# Reading an antibody interface on D-dopachrome decarboxylase

A glutamine near the end of a helix marks this site on D-dopachrome decarboxylase from caridean shrimp. On one side of it lies a hydrophobic patch, and on the other a helical face bearing glutamates. The binder is an antibody Fv that reaches across both.

Target sequence: MPLVTLKTNISSEKIPSDFHVHFTKKLSEVMEKPQERISVTVETEKSMARGGSMDPVCELHIITIGFESKEKTLPLTQEITQYLAEQTGIPPLRIVIYITSVQPTHIGCNGRLMG

Starting Fv: VH: QVQLPESGPRLVKPSETLSLTCSVSGEGMINFLDLWTWIRQHPGKGLEWIGNIRIYGRPKYSPSLKTRLTISIDTSKNQFYLRLNSATAADTAVYYCARKKPVVTEKTLPLFEMDVWGQGTTVTVSS VL: DIVMTQSPLSLPVTPGEPASISCRSSQSLLLFLGRNALDWYLQKPGQSPQLLIYLASNRFSGVPDRFSGSGSGTYFTLKISRVEAEDVGVYYCMQSFHGPITFGQGTKVEIK

In silico complex, binder last:
Amino acid sequence: MPLVTLKTNISSEKIPSDFHVHFTKKLSEVMEKPQERISVTVETEKSMARGGSMDPVCELHIITIGFESKEKTLPLTQEITQYLAEQTGIPPLRIVIYITSVQPTHIGCNGRLMG
Amino acid sequence: QVQLPESGPRLVKPSETLSLTCSVSGEGMINFLDLWTWIRQHPGKGLEWIGNIRIYGRPKYSPSLKTRLTISIDTSKNQFYLRLNSATAADTAVYYCARKKPVVTEKTLPLFEMDVWGQGTTVTVSS
Amino acid sequence: DIVMTQSPLSLPVTPGEPASISCRSSQSLLLFLGRNALDWYLQKPGQSPQLLIYLASNRFSGVPDRFSGSGSGTYFTLKISRVEAEDVGVYYCMQSFHGPITFGQGTKVEIK
């Protein structure tokens, strides 16, 4: 049950209307999780800076079960950084990925816990 | 300047394994985001992407070749490899290695582009 | 897989005349900021492919200004305003939007 939030200072009108769908597919492939268990939120037009610059930037927060070790988190970071750089035009140095691993007892859907 | 010479046997017998090495000269394999890529071109045909790999990453394979294909990398030797099992005449092609890396421009983003190609090596699969 | 379809597959030309090649994708290649994940390569006889145009419309370093790219979404065009003898070879479009990288079939440009 990945919960994924992308924050960026890019304007909402500059984003393809089907981006959420394609990003869900990419996340499903990279994380090996079913698309129906992935939620994607894109927050645009955020007031953001990195390194003191207001140039284009994005921060991605991935909340998921598993992904508790570098053997899993490094390939995820590599693949998604490339994807976001290609999609957004933001240099990899201005793409930050934050991964939070949670227990199944702390994610619920349809009135049930995942564990 | 980065160069990508391909090497390996130019004649492979049917059912045997096609094995190629791409040697990376110059600055070598440093960037974690670079994609070390194999592409082939059948006689009189177009280009076909075979797969790629990153340093410390998992390989990606063309779906049509996945069951026979292994791509691996040795950063200590600055080499990456192509291994295609159970070769057939249909695998006869020119094999290229290429580097796919970010291209930075003034106002456009890093897009991963194949900026360096090897010269290509012809592999013939025949009896 | 995203299917890339080029037209024409063979393009005989007379030096000094314009040339145009189209490329159609089975899915939209649209990125943020109106860009598209579509590149054009030229493979001259006996050479490795070389990048001409990236992001549908941007000339790569050292590419002459007689080459131009246009299009968005699912339909793209490469134009050569005045063909020169050195422009012969096979032109490929390529997408890197999603899934495996895929190329068009190639368009062979040759002097008639």

Every structure and every gain or loss in binding described here comes from computation, with no experiment to confirm it.

Heavy-chain residues carry the prefix H:, light-chain residues L:, and target residues no prefix. Numbering runs sequentially along each chain, not by an antibody scheme. Each mutant is made from and compared with the reference, the best design so far.

## The first loops of each chain and CDR-H3

What does H:Leu33Thr/L:Arg35Glu do, given that the leucine rests against Thr81 and Pro92 and the arginine hydrogen-bonds to the backbone of Gln87 and Thr88?

The pair is predicted to be severely damaging, and no reliable complex emerges. Glutamate cannot donate arginine's hydrogen bonds, and threonine offers less hydrophobic surface than leucine, so either swap could be responsible.

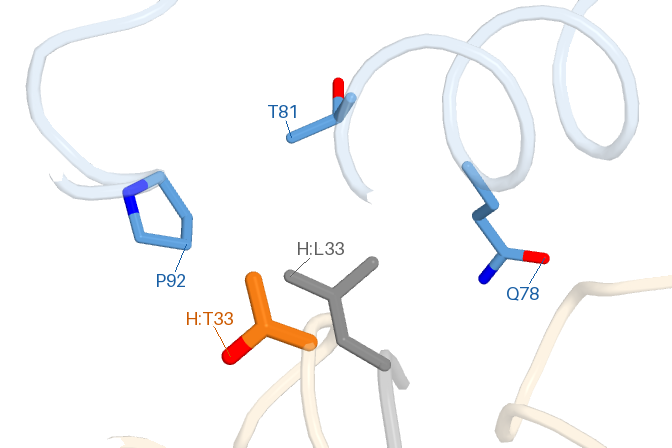
H:Leu33Thr beside Gln78, Thr81 and Pro92, with the old side chain gray, the new one orange and target residues blue. Throughout, dashed lines are the polar contacts of just the one model drawn; the text counts only contacts that most of the models share.

Does H:Val103Thr/H:Val104Ser matter, when neither valine keeps a steady contact with the target?

These swaps are predicted to be tolerated, and the reference stays. H:Phe112 picks up Pro92, but neither new residue engages the target, which probably explains why the added polarity matters so little.

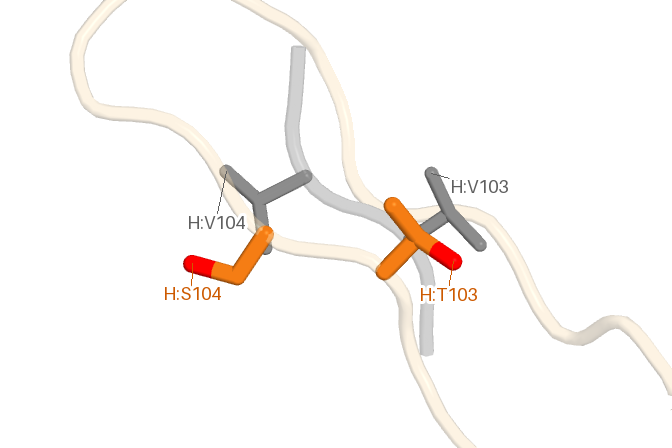
H:Val103Thr/H:Val104Ser, with no target residue near enough to draw.

L:Leu31 lies against Glu86 and Gln87, while L:Gly34 grazes Lys14. How does L:Leu31Glu/L:Gly34Leu fare?

It comes out far behind in the prediction, without a dependable binding orientation. The new glutamate may be repelled by Glu86, or the loop may need glycine's small size and flexibility.

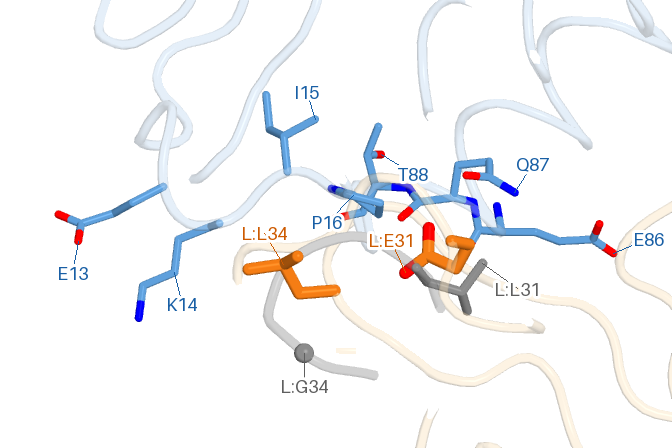
L:Leu31Glu/L:Gly34Leu overlaid on the reference pose, near Lys14, Glu86 and Gln87.

## CDR-H2 and its surroundings

H:Arg54 touches Gln78, forms a salt bridge with Glu79 and hydrogen-bonds to Gln82, whereas H:Val103 and L:Pro100 have no lasting target contacts. What follows from H:Arg54Tyr/H:Val103Thr/L:Pro100Leu?

The modelled interface improves, and this mutant becomes the reference. H:Tyr54 lies against Gln82 and hydrogen-bonds to Glu86, while the other new residues stay off the target. H:Tyr56 now meets Gln78, H:Arg58 meets Glu79, and H:Leu33 trades Thr81 for Gln82. The tyrosine plausibly reseats the heavy chain along the helix, although its share cannot be separated from the other swaps.

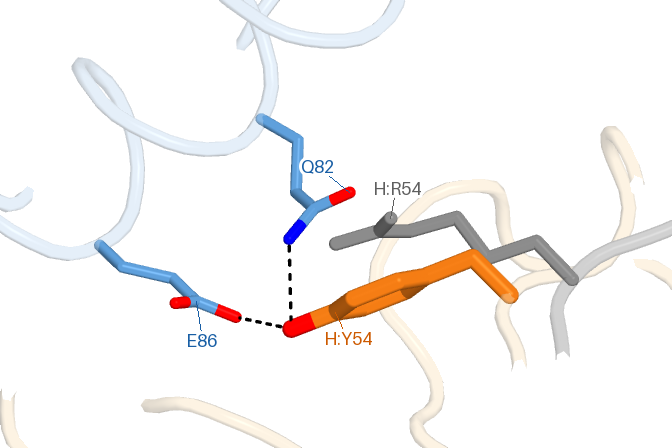
H:Arg54Tyr with Gln82 and Glu86, the earlier binder overlaid on the mutant's pose.

H:Lys60, originally paired with Glu79, now sits near Lys26, and H:Pro102 has no regular target partner. What is the effect of H:Lys60Tyr/H:Pro102Gly?

This mutant is expected to be a stronger binder, and both swaps are carried forward. H:Tyr60 hydrogen-bonds to Lys26 and leans on Glu29. Elsewhere, H:Arg58 gains a bond to the Val30 backbone and H:Val104 reaches Pro92. Replacing charge repulsion with a hydrogen bond is a likely benefit, and the glycine, though not in contact itself, may let CDR-H3 settle differently.

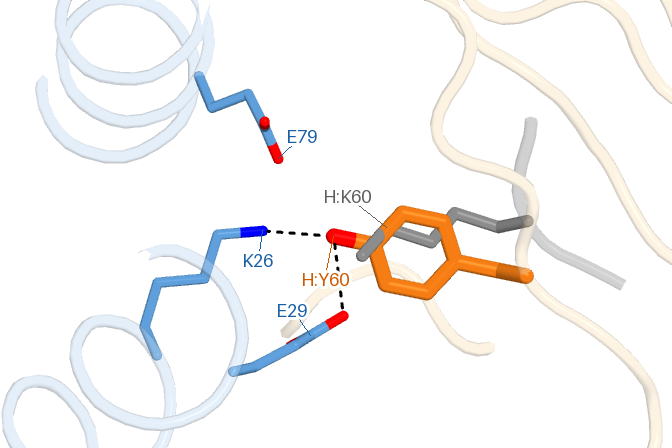
H:Lys60Tyr among Lys26, Glu29 and Glu79.

H:Leu35 no longer holds its initial contact with Gln82, and H:Lys107 also lacks a steady partner. Where does H:Leu35Ala/H:Lys107Ser land?

It comes out ahead in the prediction and becomes the reference. Neither smaller residue engages the target. H:Tyr56 gains Pro75, L:Leu33 gains Ile10, and L:His98 moves a hydrogen bond from His22 to Gln87. Contacts at the swapped positions do not explain the gain, which may be indirect.

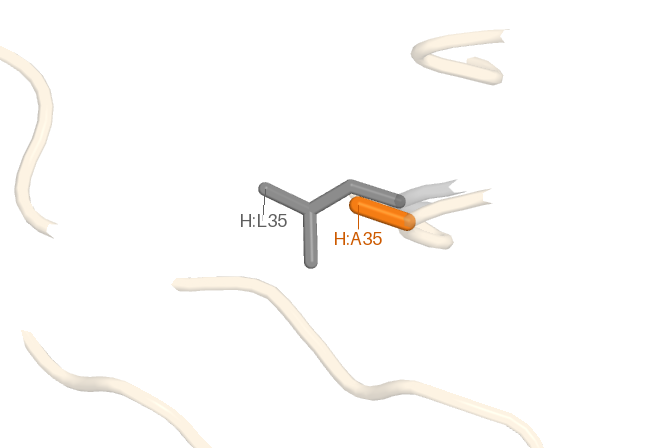
H:Leu35Ala, with no target residue within drawing distance.

H:Tyr56 covers Pro75, Gln78 and Glu79. H:Arg58 forms salt bridges with Glu32 and Glu79 and bonds to the backbone of Glu29 and Val30. What happens with H:Tyr56Gln/H:Arg58Glu?

The modelled interaction gets weaker, so the swaps are dropped. H:Gln56 keeps the tyrosine's neighbours and adds a hydrogen bond to Glu79, but H:Glu58 retains only packing against Glu79. Reversing a positive charge amid target glutamates is the likelier cause.

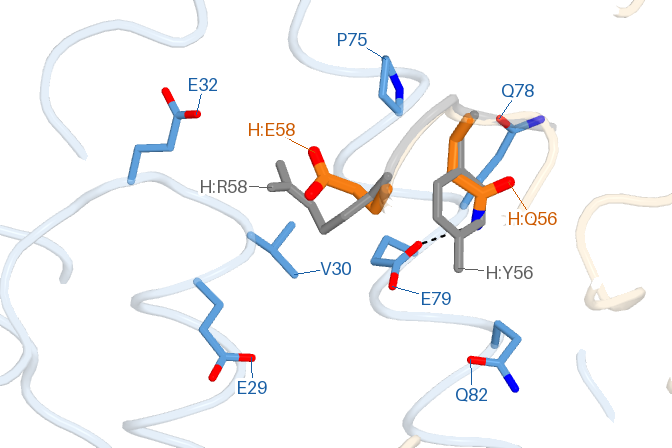
H:Tyr56Gln/H:Arg58Glu with Glu29, Val30, Glu32, Pro75, Gln78 and Glu79.

## Beside Pro16 and Glu86

L:Leu30 only brushes Pro16, and L:Ser96 makes no persistent target contact. Does L:Leu30Gln/L:Ser96Thr shift the balance?

The mutant finishes about level in the prediction and is not kept. L:Gln30 still brushes Pro16, and L:Thr96 just reaches Glu86. New packing by H:Phe32 and H:Val104 may offset losses elsewhere, including the salt bridge from H:Lys100 to Glu86.

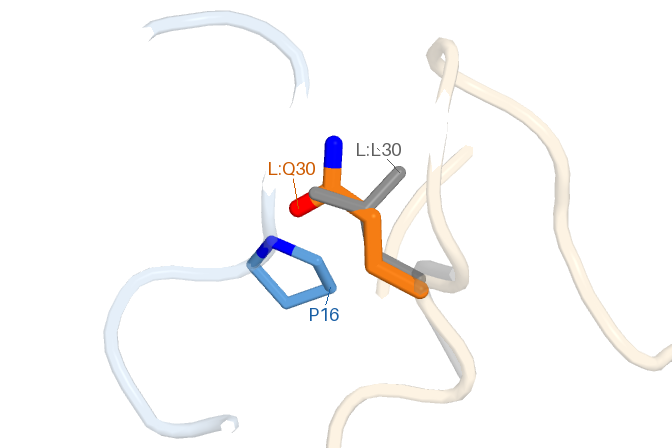
L:Leu30Gln next to Pro16.

What about H:Lys100Leu/L:Leu30Tyr, which changes both the lysine paired with Glu86 and the leucine at the edge of Pro16?

A far weaker binder is expected, and its placement on the target is uncertain. Leucine may leave Glu86 poorly compensated, or tyrosine may crowd the light-chain loop. The previous mutant loses the same salt bridge with no net cost, so that loss alone is an incomplete explanation.

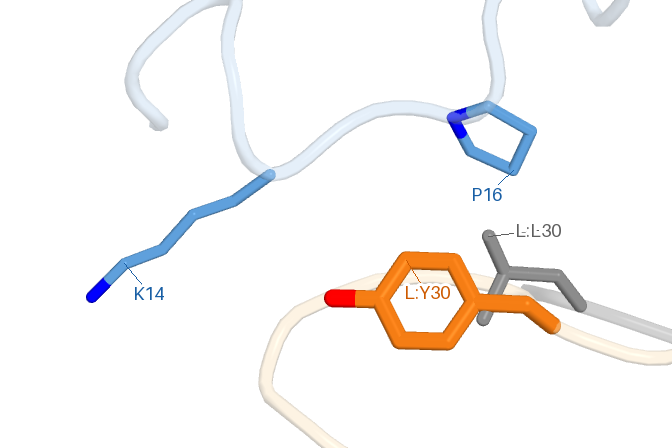
L:Leu30Tyr superimposed on the reference pose, near Lys14 and Pro16.

H:Pro59Thr/H:Lys100Arg/L:Ile101Phe changes that same partner of Glu86, along with two residues that lack steady target contacts. What is the result?

The modelled interaction is essentially unchanged, and the reference stands. H:Arg100 keeps the salt bridge, suggesting that either basic side chain suits this position, and the other new residues stay off the target. Contacts gained by H:Pro110 and L:Phe97 may balance hydrogen bonds lost by H:Arg58 and L:His98.

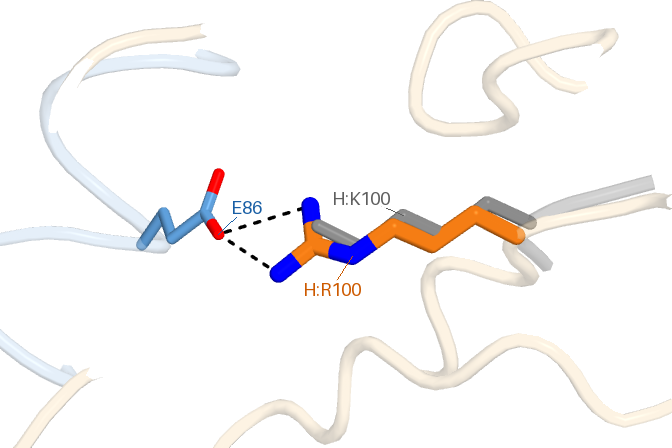
H:Lys100Arg facing Glu86.

## The Phe19 patch and the Gly89 loop

L:Phe32 nestles among Ile10, Ile15, Pro16, Phe19, Gln87 and Thr88, with a backbone hydrogen bond to Gln87. H:Arg58 pairs with Glu32 and Glu79, and H:Leu109 touches Gly89. How does H:Arg58Val/H:Leu109Phe/L:Phe32Tyr compare?

The combination is predicted to be highly damaging and yields no trustworthy pose. Valine cannot form arginine's salt bridges, and tyrosine would bring a hydroxyl into a largely nonpolar pocket. With three swaps together, the cause remains open.

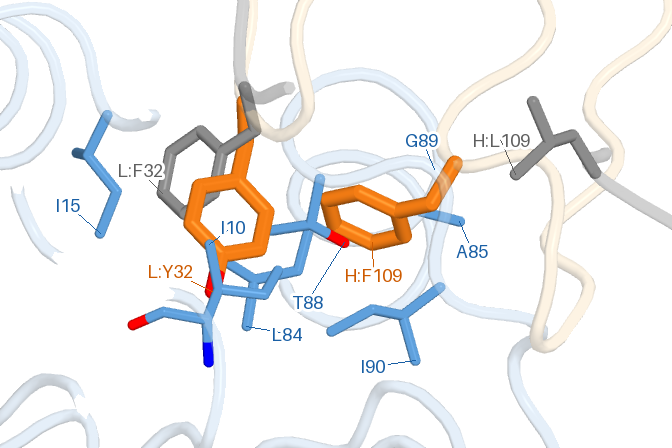
L:Phe32Tyr and H:Leu109Phe overlaid on the reference pose, with Ile10, Ile15, Thr88, Gly89 and Ile90.

Next to that phenylalanine, L:Leu33 contacts Ile10 and Lys14 and pairs backbone to backbone with Lys14. What comes of L:Phe32Trp/L:Leu33Asp?

The modelled interface deteriorates sharply. Tryptophan keeps the pocket contacts and even reaches Leu6, but aspartate gives up Ile10 and Lys14 and merely skims Thr88 and Gly89. L:Arg35 loses its bonds to the target backbone, and L:Phe97 leaves His22. The larger ring, the new charge or both may displace the loop.

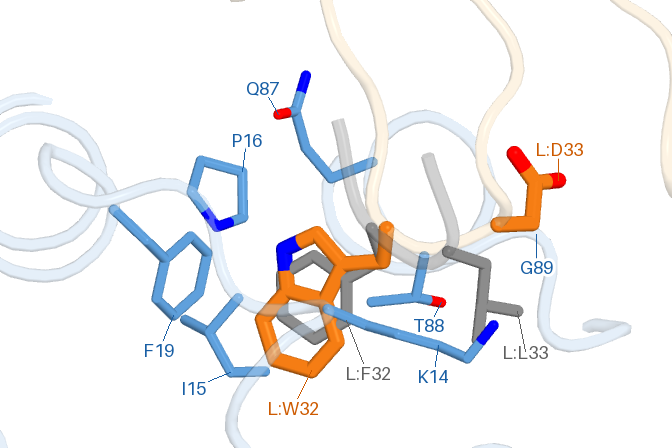
L:Phe32Trp/L:Leu33Asp with Lys14, Ile15, Pro16, Phe19, Gln87 and Thr88.

H:Pro110 sits against Gly89 and Ile90, and L:Leu30 lightly touches Pro16. Does H:Pro110Leu/L:Leu30Gln make a difference?

It is predicted to be tolerated, without displacing the reference. H:Leu110 keeps Gly89 and exchanges Ile90 for Ala85, while L:Gln30 remains marginal. One nonpolar contact apparently substitutes for another.

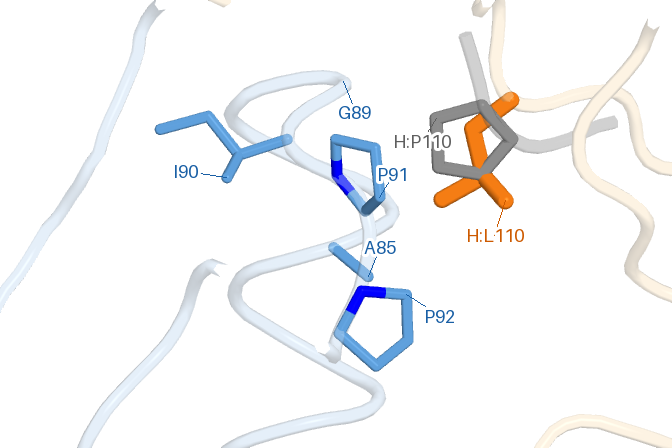
H:Pro110Leu beside Ala85 and the stretch from Gly89 to Pro92.

H:Leu33 spans Gln82 and Pro92, and L:Phe32 occupies the pocket by Phe19. How does H:Leu33Val/L:Phe32Tyr turn out?

The modelled interaction gets much weaker. Valine keeps Gln82 but misses Pro92. Tyrosine retains the phenylalanine's contacts, although neighbouring L:Leu33 loses Ile10. Burying a hydroxyl could carry a cost that contacts alone do not reveal, and the shorter heavy-chain residue may also contribute.

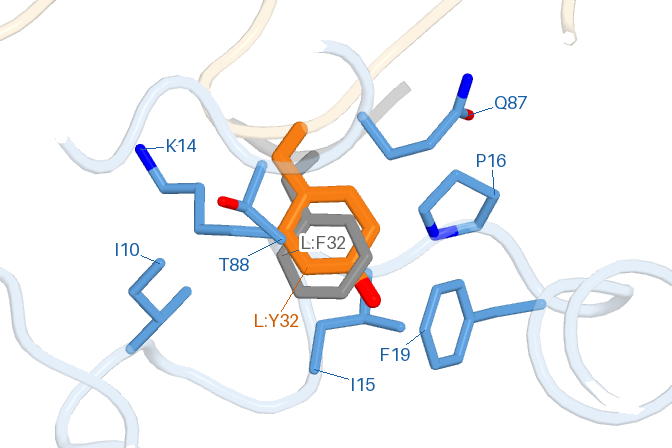
L:Phe32Tyr among Ile10, Ile15, Pro16, Phe19, Gln87 and Thr88.

## Along the helix to Gln87

H:Phe112 rests on Ala85 and Glu86, and L:Arg35 now hydrogen-bonds to the backbone of Glu86 and Gln87. What does H:Phe112Met/L:Arg35Glu bring?

This mutant falls far behind in the prediction. Methionine keeps only Glu86, the new glutamate has no stable target contact, and H:Arg58 loses its bonds to the target backbone. Exposed carbonyl oxygens at a helix end generally favor a positive donor over an acid. That fits both mutants containing L:Arg35Glu, though neither isolates it.

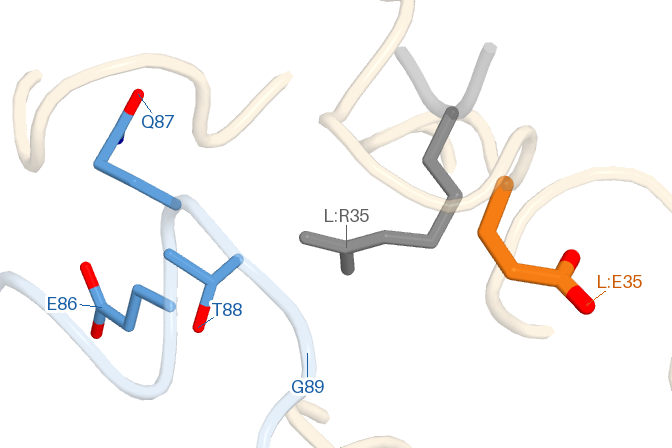
L:Arg35Glu near Glu86, Gln87, Thr88 and Gly89.

H:Tyr56 lies over Pro75, Gln78 and Glu79, L:Leu31 touches Gln87, and L:Phe32 fills its pocket. Where does H:Tyr56Lys/L:Leu31Ile/L:Phe32Tyr stand?

It is expected to be a much weaker binder, with no convincing bound arrangement. L:Phe32Tyr is again a suspect, as each mutant carrying it fares poorly. Losing the H:Tyr56 ring or adding a branch near the CDR-L1 backbone could matter too.

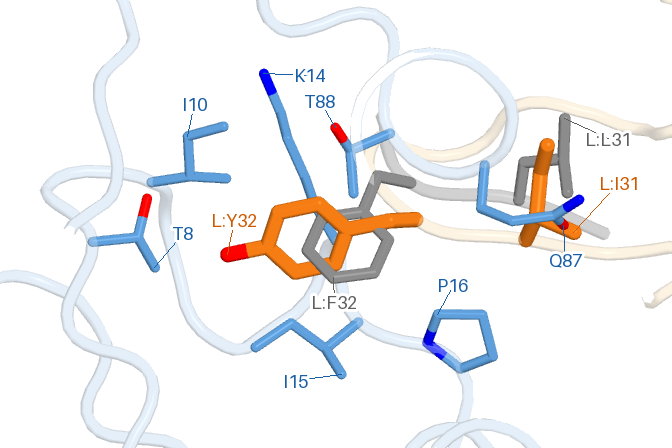
L:Leu31Ile/L:Phe32Tyr with Ile10, Ile15, Pro16, Gln87 and Thr88.

H:Phe32 lies along Gln78, Thr81 and Gln82, while L:Leu31 meets Gln87. What is the outcome of H:Phe32Tyr/L:Leu31Trp?

The modelled interface holds about even, and the swaps are not adopted. H:Tyr32 keeps the same partners. L:Trp31 spreads over Pro16, Phe19, His22 and Gln87 and hydrogen-bonds to Asp18, but L:Phe32 loses both its packing and its backbone bond with Gln87. The gains and losses plausibly cancel.

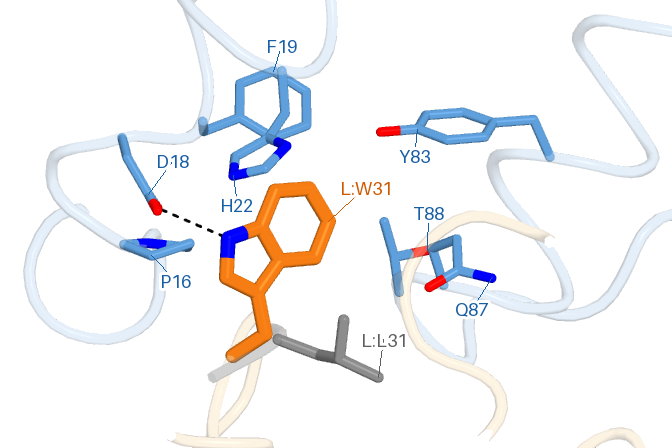
L:Leu31Trp with Pro16, Asp18, Phe19, His22 and Gln87.

## The whole interface

The best design combines H:Arg54Tyr/H:Val103Thr/L:Pro100Leu, H:Lys60Tyr/H:Pro102Gly and H:Leu35Ala/H:Lys107Ser. It is predicted to be a far stronger binder than the starting Fv, and its interface is modelled with confidence.

Its sequence: VH: QVQLPESGPRLVKPSETLSLTCSVSGEGMINFLDAWTWIRQHPGKGLEWIGNIYIYGRPYYSPSLKTRLTISIDTSKNQFYLRLNSATAADTAVYYCARKKGTVTESTLPLFEMDVWGQGTTVTVSS VL: DIVMTQSPLSLPVTPGEPASISCRSSQSLLLFLGRNALDWYLQKPGQSPQLLIYLASNRFSGVPDRFSGSGSGTYFTLKISRVEAEDVGVYYCMQSFHGLITFGQGTKVEIK

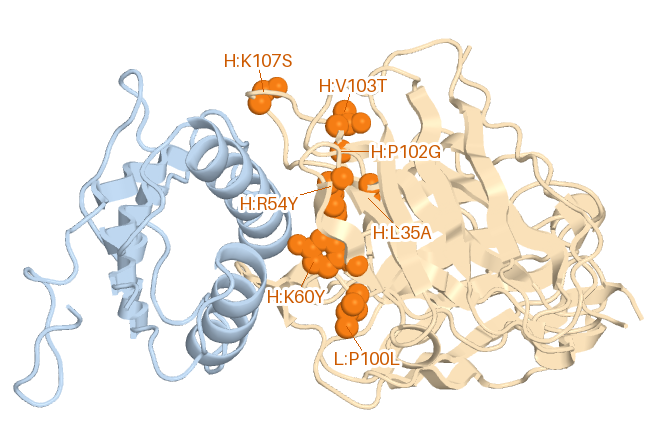
The whole final complex, with the target pale blue, the binder pale orange and side chains that differ from the start as orange spheres.

On the light chain, the predictions favor phenylalanine at L:32 in the pocket by Phe19, a nonpolar L:Leu33 against Ile10 and Lys14, and a positive donor, L:Arg35, at the helix end. L:31 accommodates leucine or tryptophan, while L:Phe97 and L:His98 cover His22.

On the heavy chain, they favor tyrosines at H:54, H:56 and H:60, which offer packing or hydrogen bonds along the helices. Basic residues suit the acidic spots: H:Arg58 between Glu32 and Glu79, and lysine or arginine at H:100 beside Glu86. H:Leu33 reaching Pro92, an aromatic ring at H:32, proline or leucine at H:110, and H:Phe112 supply further packing. Small residues at H:35, H:102 and H:107 accompany predicted gains without steadily touching the target.

The predictions argue against acids at L:31, L:33, L:35 or H:58, a larger or more polar ring at L:32, a shorter side chain at H:33, and a positive charge beside Lys26. Because every mutant combines swaps, these preferences are inferences, best supported where the same pattern recurs.